A protein surface that mixes exposed nonpolar groups with charged side chains poses a double problem. A binder must cover the former while giving the latter either a partner or access to water. Here the surface belongs to a disulfide oxidoreductase, and the binder is an antibody Fv. All structures and binding outcomes below are computed rather than measured.

Target: MELTVYGAEAVCASCVQAPPSKATAEWLEAALLRKFGKSVTVRYVDVNKPATDEDRYYCGKILEDAYFYPLVVAGNEVLGEGFISLKPVVQYYTRQGLIPLEQKTDTP

Starting design: VH: QVQLQQSGPRLVRPSQTLSLTCAISGDSVDTDLSPWSWIRQSPSRGLEWLGRTIKLLRWKNDYAVSVKSRITVNPDTSRNQFTLQLNSVTPEDTALYYCARKSEGDDFYAQSLAYWGQGTLVTVSS VL: QSALTQPASVSGSPGQSITISCTGTSSDVGGLAFVSWYQQHPDKAPKVLLYEASKRPSGVSSRFSGSKSGNTASLTISGLQAEDQADYHCSSNAGGDFAVFGGGTKLTVL

Modelled complex:
Amino acid sequence: MELTVYGAEAVCASCVQAPPSKATAEWLEAALLRKFGKSVTVRYVDVNKPATDEDRYYCGKILEDAYFYPLVVAGNEVLGEGFISLKPVVQYYTRQGLIPLEQKTDTP
Amino acid sequence: QVQLQQSGPRLVRPSQTLSLTCAISGDSVDTDLSPWSWIRQSPSRGLEWLGRTIKLLRWKNDYAVSVKSRITVNPDTSRNQFTLQLNSVTPEDTALYYCARKSEGDDFYAQSLAYWGQGTLVTVSS
Amino acid sequence: QSALTQPASVSGSPGQSITISCTGTSSDVGGLAFVSWYQQHPDKAPKVLLYEASKRPSGVSSRFSGSKSGNTASLTISGLQAEDQADYHCSSNAGGDFAVFGGGTKLTVL
């Protein structure tokens, strides 16, 4: 199963808190590897370099300000925009039938 | 319960390297997705975030622009600690140095530093 | 590097409410930035009071509340008590750094 992160790497004055999009993707990849192993892969797409028709759709939406980046999508469902929370992403893959490899406590 | 215990010299000569250690108990430094941070405090500049190390797929370091050319933060998994090295110090690096760790949560972006070391006052002078 | 602006000092009497401001720009406090607040007693490390502008960690009194509007975040302390006398710091995660702090505010309880 694949999760796509659409983003841009420029931090501009008018894009105040656009989180580092590539760093967000790397964080999601590490977090989902811990939760579900290799069952979920993370793909990063620069908003100016879409490769697929789905990429062109979401990148277009970001460029017209319909969504904030980074934008997280799986199964044609938007799971988060801007500041990404892990919970909706984990809930999505649990609904898809993935079983967490290990449940950690609230302490690291 | 996570606890952070700092150690290191309190006096460093100008141009030398400041080195501090933060020992961790109640958790492992090797915990995935847990940032391990250094902050300093001085009367003239207040609190300053210096940098962090975090284990994603591999160890990644993030440093404040103001010190990026002189700083290294390293995990030490065998001793369950992490270190600060600040090269080429000047008297302007005199400060109270803290190590800190973010609280648990699903937020990559939140900088709520819930766990702090006791602080180490480092003086840089001849 | 952006610095966040806080008043150098504020004061209040026991039982009153006070508000401490943290003013930045659209690039650090404004918009989607995460703002945190810390309380620091003398000779102690800072303690987190609020994160994400208004959320309280477990164990922090509901007397501490926060808000953000435009480029200003606010910490409000209601029902002031003598132990609230401390320094208060705001921080933001903007600007490529994972934390940028304000200059701090000394609260005196008279």

Numbering runs sequentially along each chain rather than following an antibody scheme. Each variant is made from and compared with the working design, the best so far.

## Heavy-chain L33I

By the model's reckoning, the L33I variant is a weaker binder than the starting design. Leu33, in CDR-H1, rests against Ala30, Ala31 and Arg34 of a target helix. Isoleucine branches closer to the backbone and may fit that surface less well, but it cannot be placed reliably, so this explanation is tentative. Leucine stays.

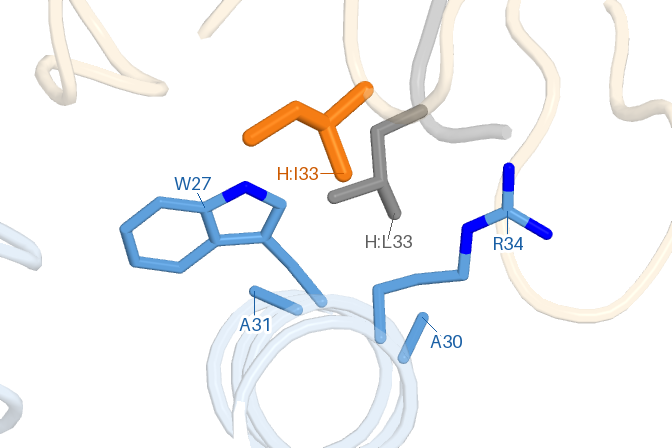
Heavy-chain L33I, with the old side chain gray, the new one orange, and target Trp27, Ala30, Ala31 and Arg34 blue. These views use one predicted model apiece and draw its polar contacts as dashes; the text follows the consensus of the predictions, so the two can differ.

## Heavy-chain D32T+D107Y

With D32T+D107Y, predicted binding goes up sharply. In CDR-H1, Asp32 only grazes target Arg34, whereas Thr32 hydrogen-bonds to it through the backbone. In CDR-H3, Asp107 hardly reaches target Ser85, whereas Tyr107 lies against Phe83, Ile84 and Ser85.

The pose also shifts. Heavy-chain Arg101 and Glu104 form salt bridges with target Asp106 and Arg34, respectively, and heavy-chain Ser103 meets target Pro108, while heavy-chain Leu57 and Tyr109 give up some packing. An aromatic ring plausibly suits the largely nonpolar target loop better than a carboxylate, but neither mutation can be credited alone. Both enter the working design.

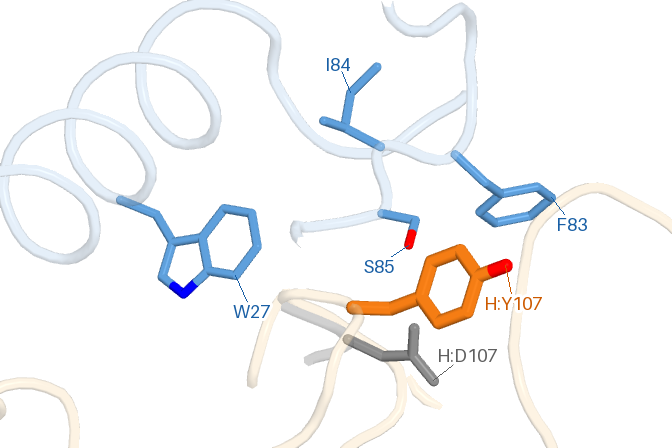
Heavy-chain D107Y with target Trp27, Phe83, Ile84 and Ser85.

## Heavy-chain L33V

Following L33V, the modelled complex shows impaired binding. Valine keeps target Ala30 but loses Ala31 and Arg34. The hydrogen bond from heavy-chain Thr32 and some packing on target Pro108 also disappear. Together with L33I, this suggests that the helix favors leucine's reach and shape over β-branched side chains. Leucine is retained.

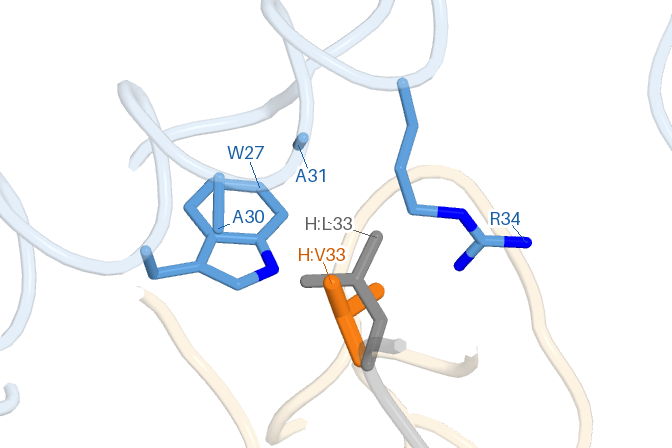
Heavy-chain L33V with target Trp27, Ala30, Ala31 and Arg34.

## Heavy-chain K102A

K102A is predicted to make the Fv a tighter binder. Lys102, in CDR-H3, only brushes target Asp106, and alanine has no lasting contact. Elsewhere, heavy-chain Leu56 and Leu57 gain packing on target Trp27 and Ala30, respectively, while a salt bridge to target Glu26 and a hydrogen bond to target Leu86 are lost. The benefit may be indirect, through how the loops settle. Ala102 is carried forward.

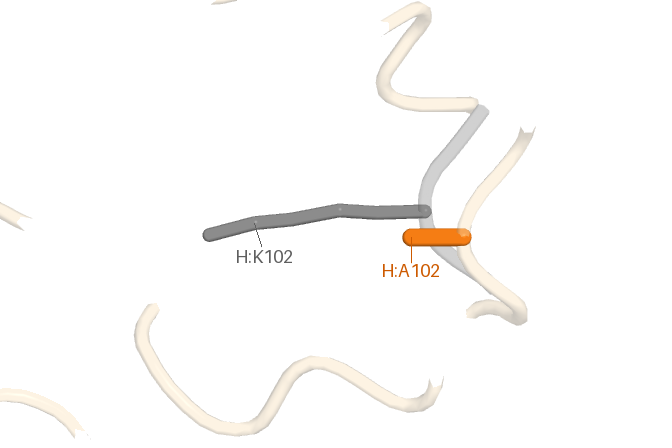
Heavy-chain K102A, with no target residue near enough to be drawn.

## Heavy-chain F108E

The model ranks the F108E variant as a weaker binder than the working design. Phe108, in CDR-H3, covers target Ala23 and Trp27. Glutamate touches target Pro19 and Trp27 and hydrogen-bonds to Thr24, but that bond probably cannot repay losing the ring and stripping water from a charge. Phenylalanine stays.

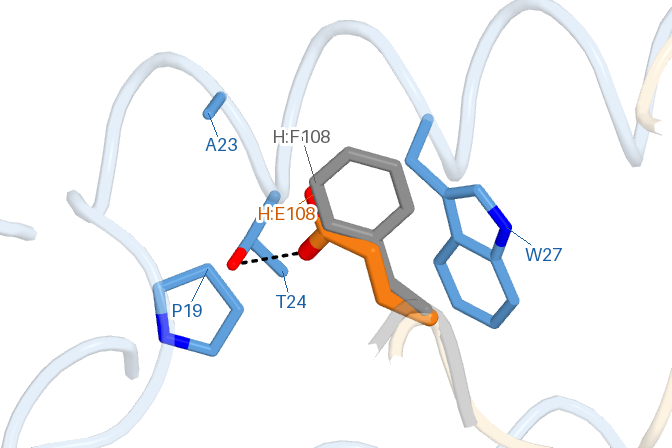
Heavy-chain F108E with target Pro19, Ala23, Thr24 and Trp27.

## Light-chain G96W

With G96W, computed binding goes down. Gly96, in CDR-L3, skims target Gln17. Tryptophan reaches target Pro20, but heavy-chain Leu56 loses contact with target Glu26. The added bulk, or the loss of glycine's backbone freedom, may disturb the wider fit. Glycine is kept.

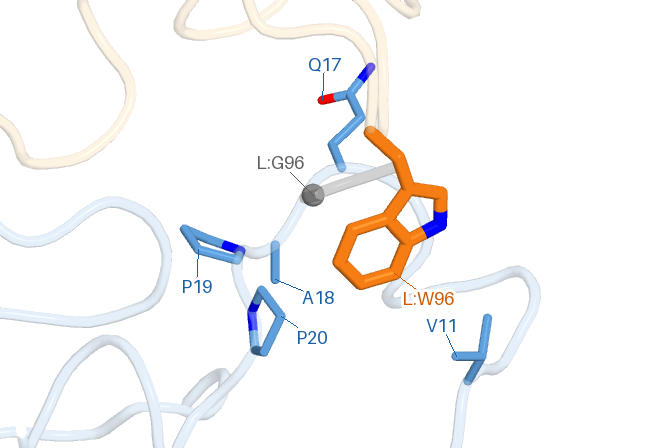
Light-chain G96W with target Gln17, Ala18, Pro19 and Pro20.

## Heavy-chain E104D

Following E104D, the complex shows essentially unchanged predicted binding. Either acid at this CDR-H3 position forms a salt bridge with target Arg34. The shorter aspartate also avoids a close approach to the like charge of target Asp106, without evident benefit. Glu104 remains.

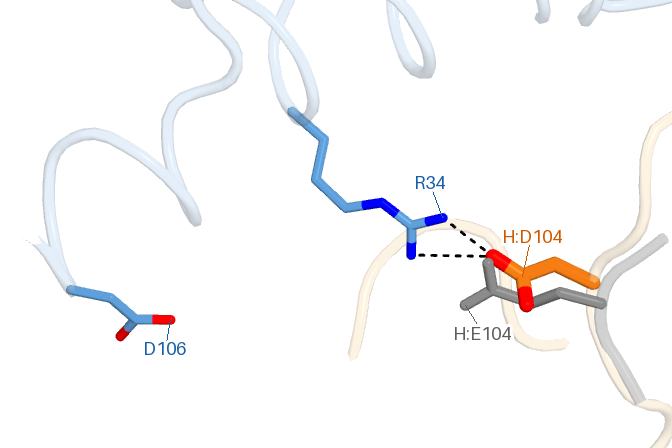
Heavy-chain E104D with target Arg34 and Asp106.

## Light-chain N93Y

N93Y is expected to make a tighter binder than the working design. Asn93, in CDR-L3, scarcely meets target Phe83, whereas tyrosine packs against it. The larger ring probably shields more of this nonpolar side chain from water. Tyr93 is adopted.

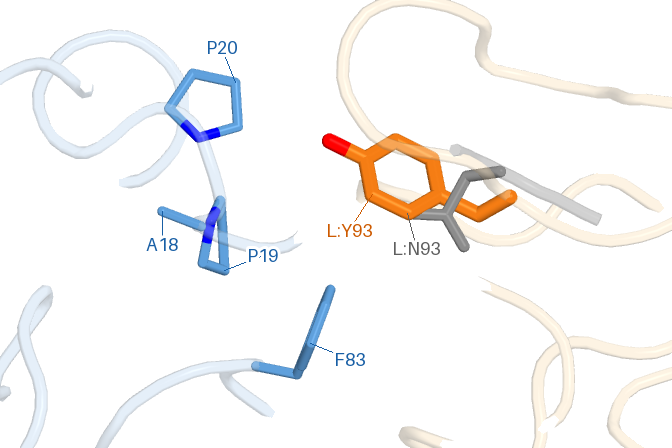
Light-chain N93Y with target Ala18, Pro19, Pro20 and Phe83.

## Heavy-chain R101Y

By the model's reckoning, the R101Y variant binds more weakly. Arg101, in CDR-H3, forms a salt bridge with target Asp106, while tyrosine finds no stable partner. Losing the charge pair is the likely cost, and arginine stays.

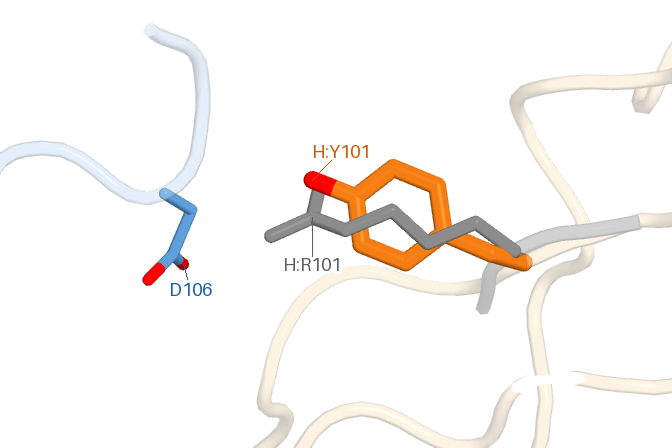
Heavy-chain R101Y with target Asp106.

## Heavy-chain S34I

With S34I, predicted binding goes up. Ser34, in CDR-H1, has no persistent target contact, and isoleucine only grazes target Asp106. However, heavy-chain Thr32 gains a further hydrogen bond to target Arg34, and heavy-chain Glu104 now packs against target Asp106. Isoleucine may help by positioning these residues. It joins the working design.

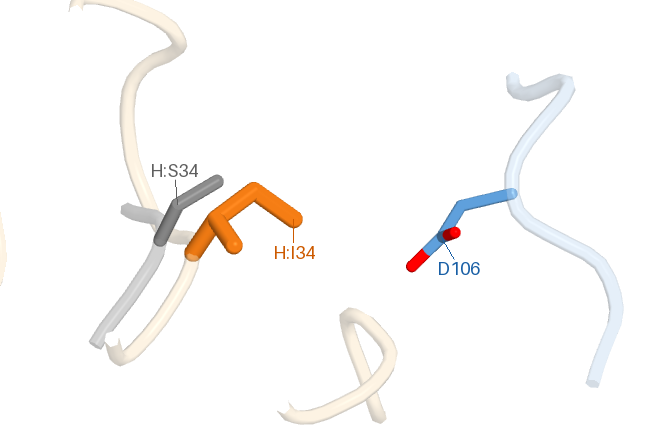
Heavy-chain S34I with target Asp106.

## Heavy-chain D106N

Following D106N, modelled binding is about the same. The antibody's own Asp106, in CDR-H3, packs against target Lys87 and forms a salt bridge with it. Asparagine instead packs against target Ser85 and Leu86, hydrogen-bonding to Ser85 and to the backbone of Leu86 and Lys87. Both residues make a backbone-to-backbone hydrogen bond with target Leu86. The exchange appears to balance, and aspartate is kept.

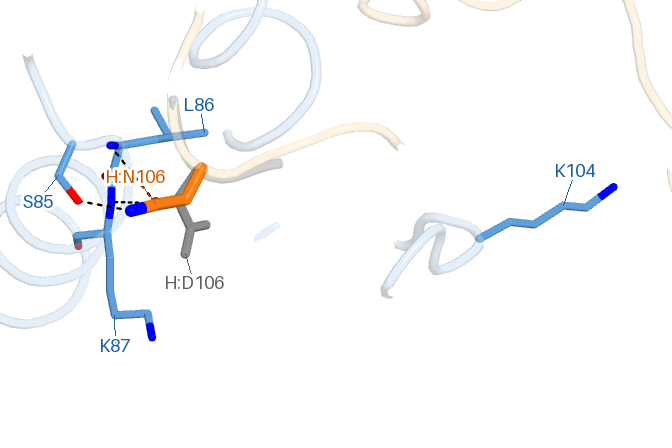
Heavy-chain D106N with target Ser85, Leu86 and Lys87.

## Light-chain Y93V

Y93V is predicted to make the Fv a looser binder. Valine gives up tyrosine's packing on target Phe83 and gains nothing in its place. Since asparagine also falls short here, reach seems to matter more than nonpolar character alone. Tyr93 stays.

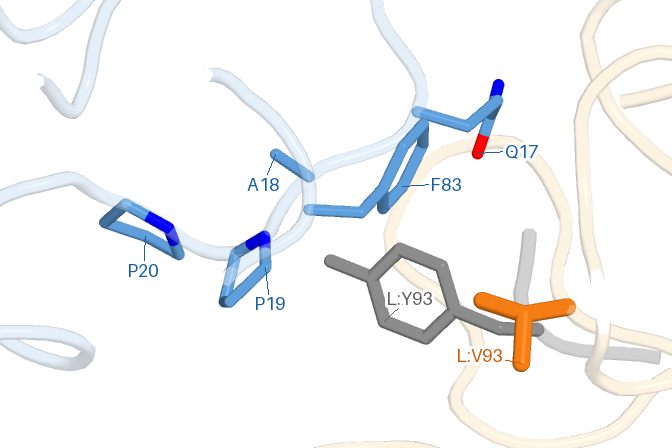
Light-chain Y93V with target Ala18, Pro19, Pro20 and Phe83.

## Heavy-chain L57M+Y109I

The model rates the L57M+Y109I variant about as good a binder as the working design. In CDR-H2, Met57 keeps leucine's contacts with target Glu29 and Ala30, adds packing on target Glu26 and Leu33, and makes a backbone hydrogen bond to Glu26. In CDR-H3, Ile109 keeps target Pro19 and Phe83 but loses Pro20, Ile84 and tyrosine's hydrogen bond to Thr24. A gain may offset a loss, although neither mutation is tested alone. Neither is carried forward.

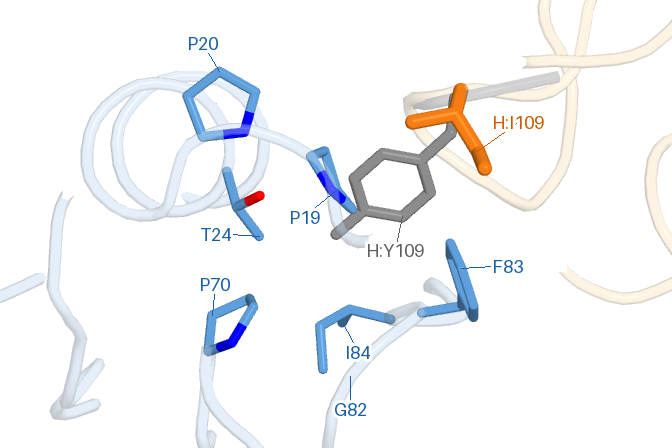
Heavy-chain Y109I with target Pro19, Pro20, Thr24, Phe83 and Ile84.

## Heavy-chain E104D in a new context

With E104D, now alongside heavy-chain Ile34 and light-chain Tyr93, predicted binding again stays about level. Aspartate preserves the salt bridge to target Arg34 but loses glutamate's packing and backbone hydrogen bond with target Asp106. A hydrogen bond from heavy-chain Thr32 and some packing on target Pro108 also go. The tolerance suggests that the salt bridge matters more than these other contacts. Glu104 remains.

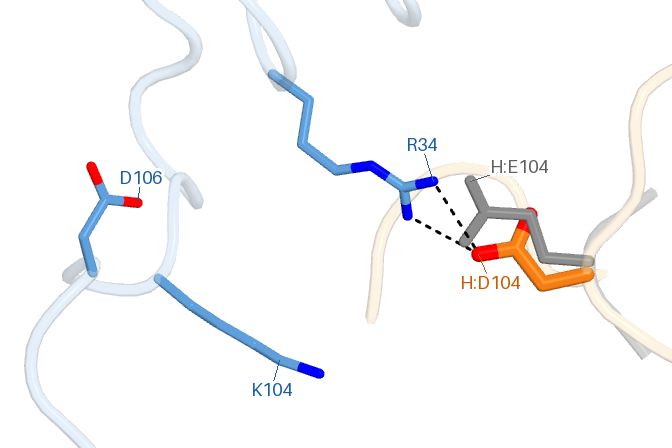
Heavy-chain E104D with target Arg34, Lys104 and Asp106.

## What this target favors

The best design carries heavy-chain D32T+S34I+K102A+D107Y and light-chain N93Y, and is predicted to bind far better than the start.

Final design: VH: QVQLQQSGPRLVRPSQTLSLTCAISGDSVDTTLIPWSWIRQSPSRGLEWLGRTIKLLRWKNDYAVSVKSRITVNPDTSRNQFTLQLNSVTPEDTALYYCARASEGDYFYAQSLAYWGQGTLVTVSS VL: QSALTQPASVSGSPGQSITISCTGTSSDVGGLAFVSWYQQHPDKAPKVLLYEASKRPSGVSSRFSGSKSGNTASLTISGLQAEDQADYHCSSYAGGDFAVFGGGTKLTVL

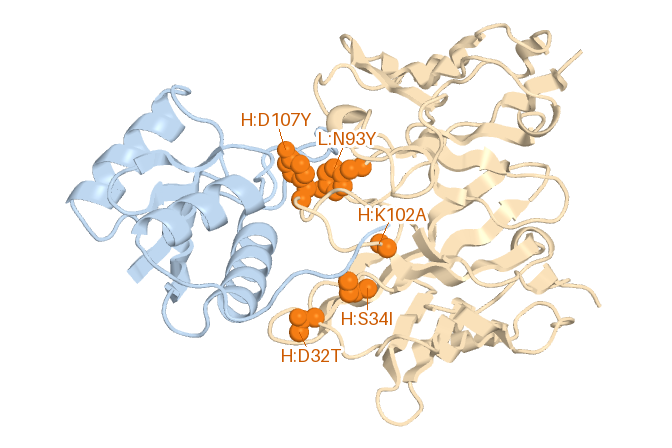
The final complex, with the target pale blue, the binder pale orange, and side chains that differ from the start as orange spheres.

The predictions favor aromatic cover for the target's nonpolar patches: heavy-chain Phe108 on Ala23 and Trp27, heavy-chain Tyr107 and Tyr109 along the loop from Phe83 to Ser85, and light-chain Tyr93 on Phe83. Of these, Tyr109 can give way to isoleucine, at least alongside L57M. Heavy-chain Leu33, Leu56 and Leu57 line the target helix, with leucine specifically preferred at position 33.

Around this packing, the model favors complementary charges, with heavy-chain Arg101 facing target Asp106 and either acid at heavy-chain position 104 facing target Arg34, which heavy-chain Thr32 also engages. Heavy-chain position 106 accepts aspartate or asparagine, and heavy-chain Ile34 and Ala102 are favored despite little direct contact.

In the heavy chain, the predictions argue against β-branching at position 33, a carboxylate at 108 and losing the positive charge at 101. In the light chain, they argue against a short side chain at 93 and tryptophan's bulk at 96.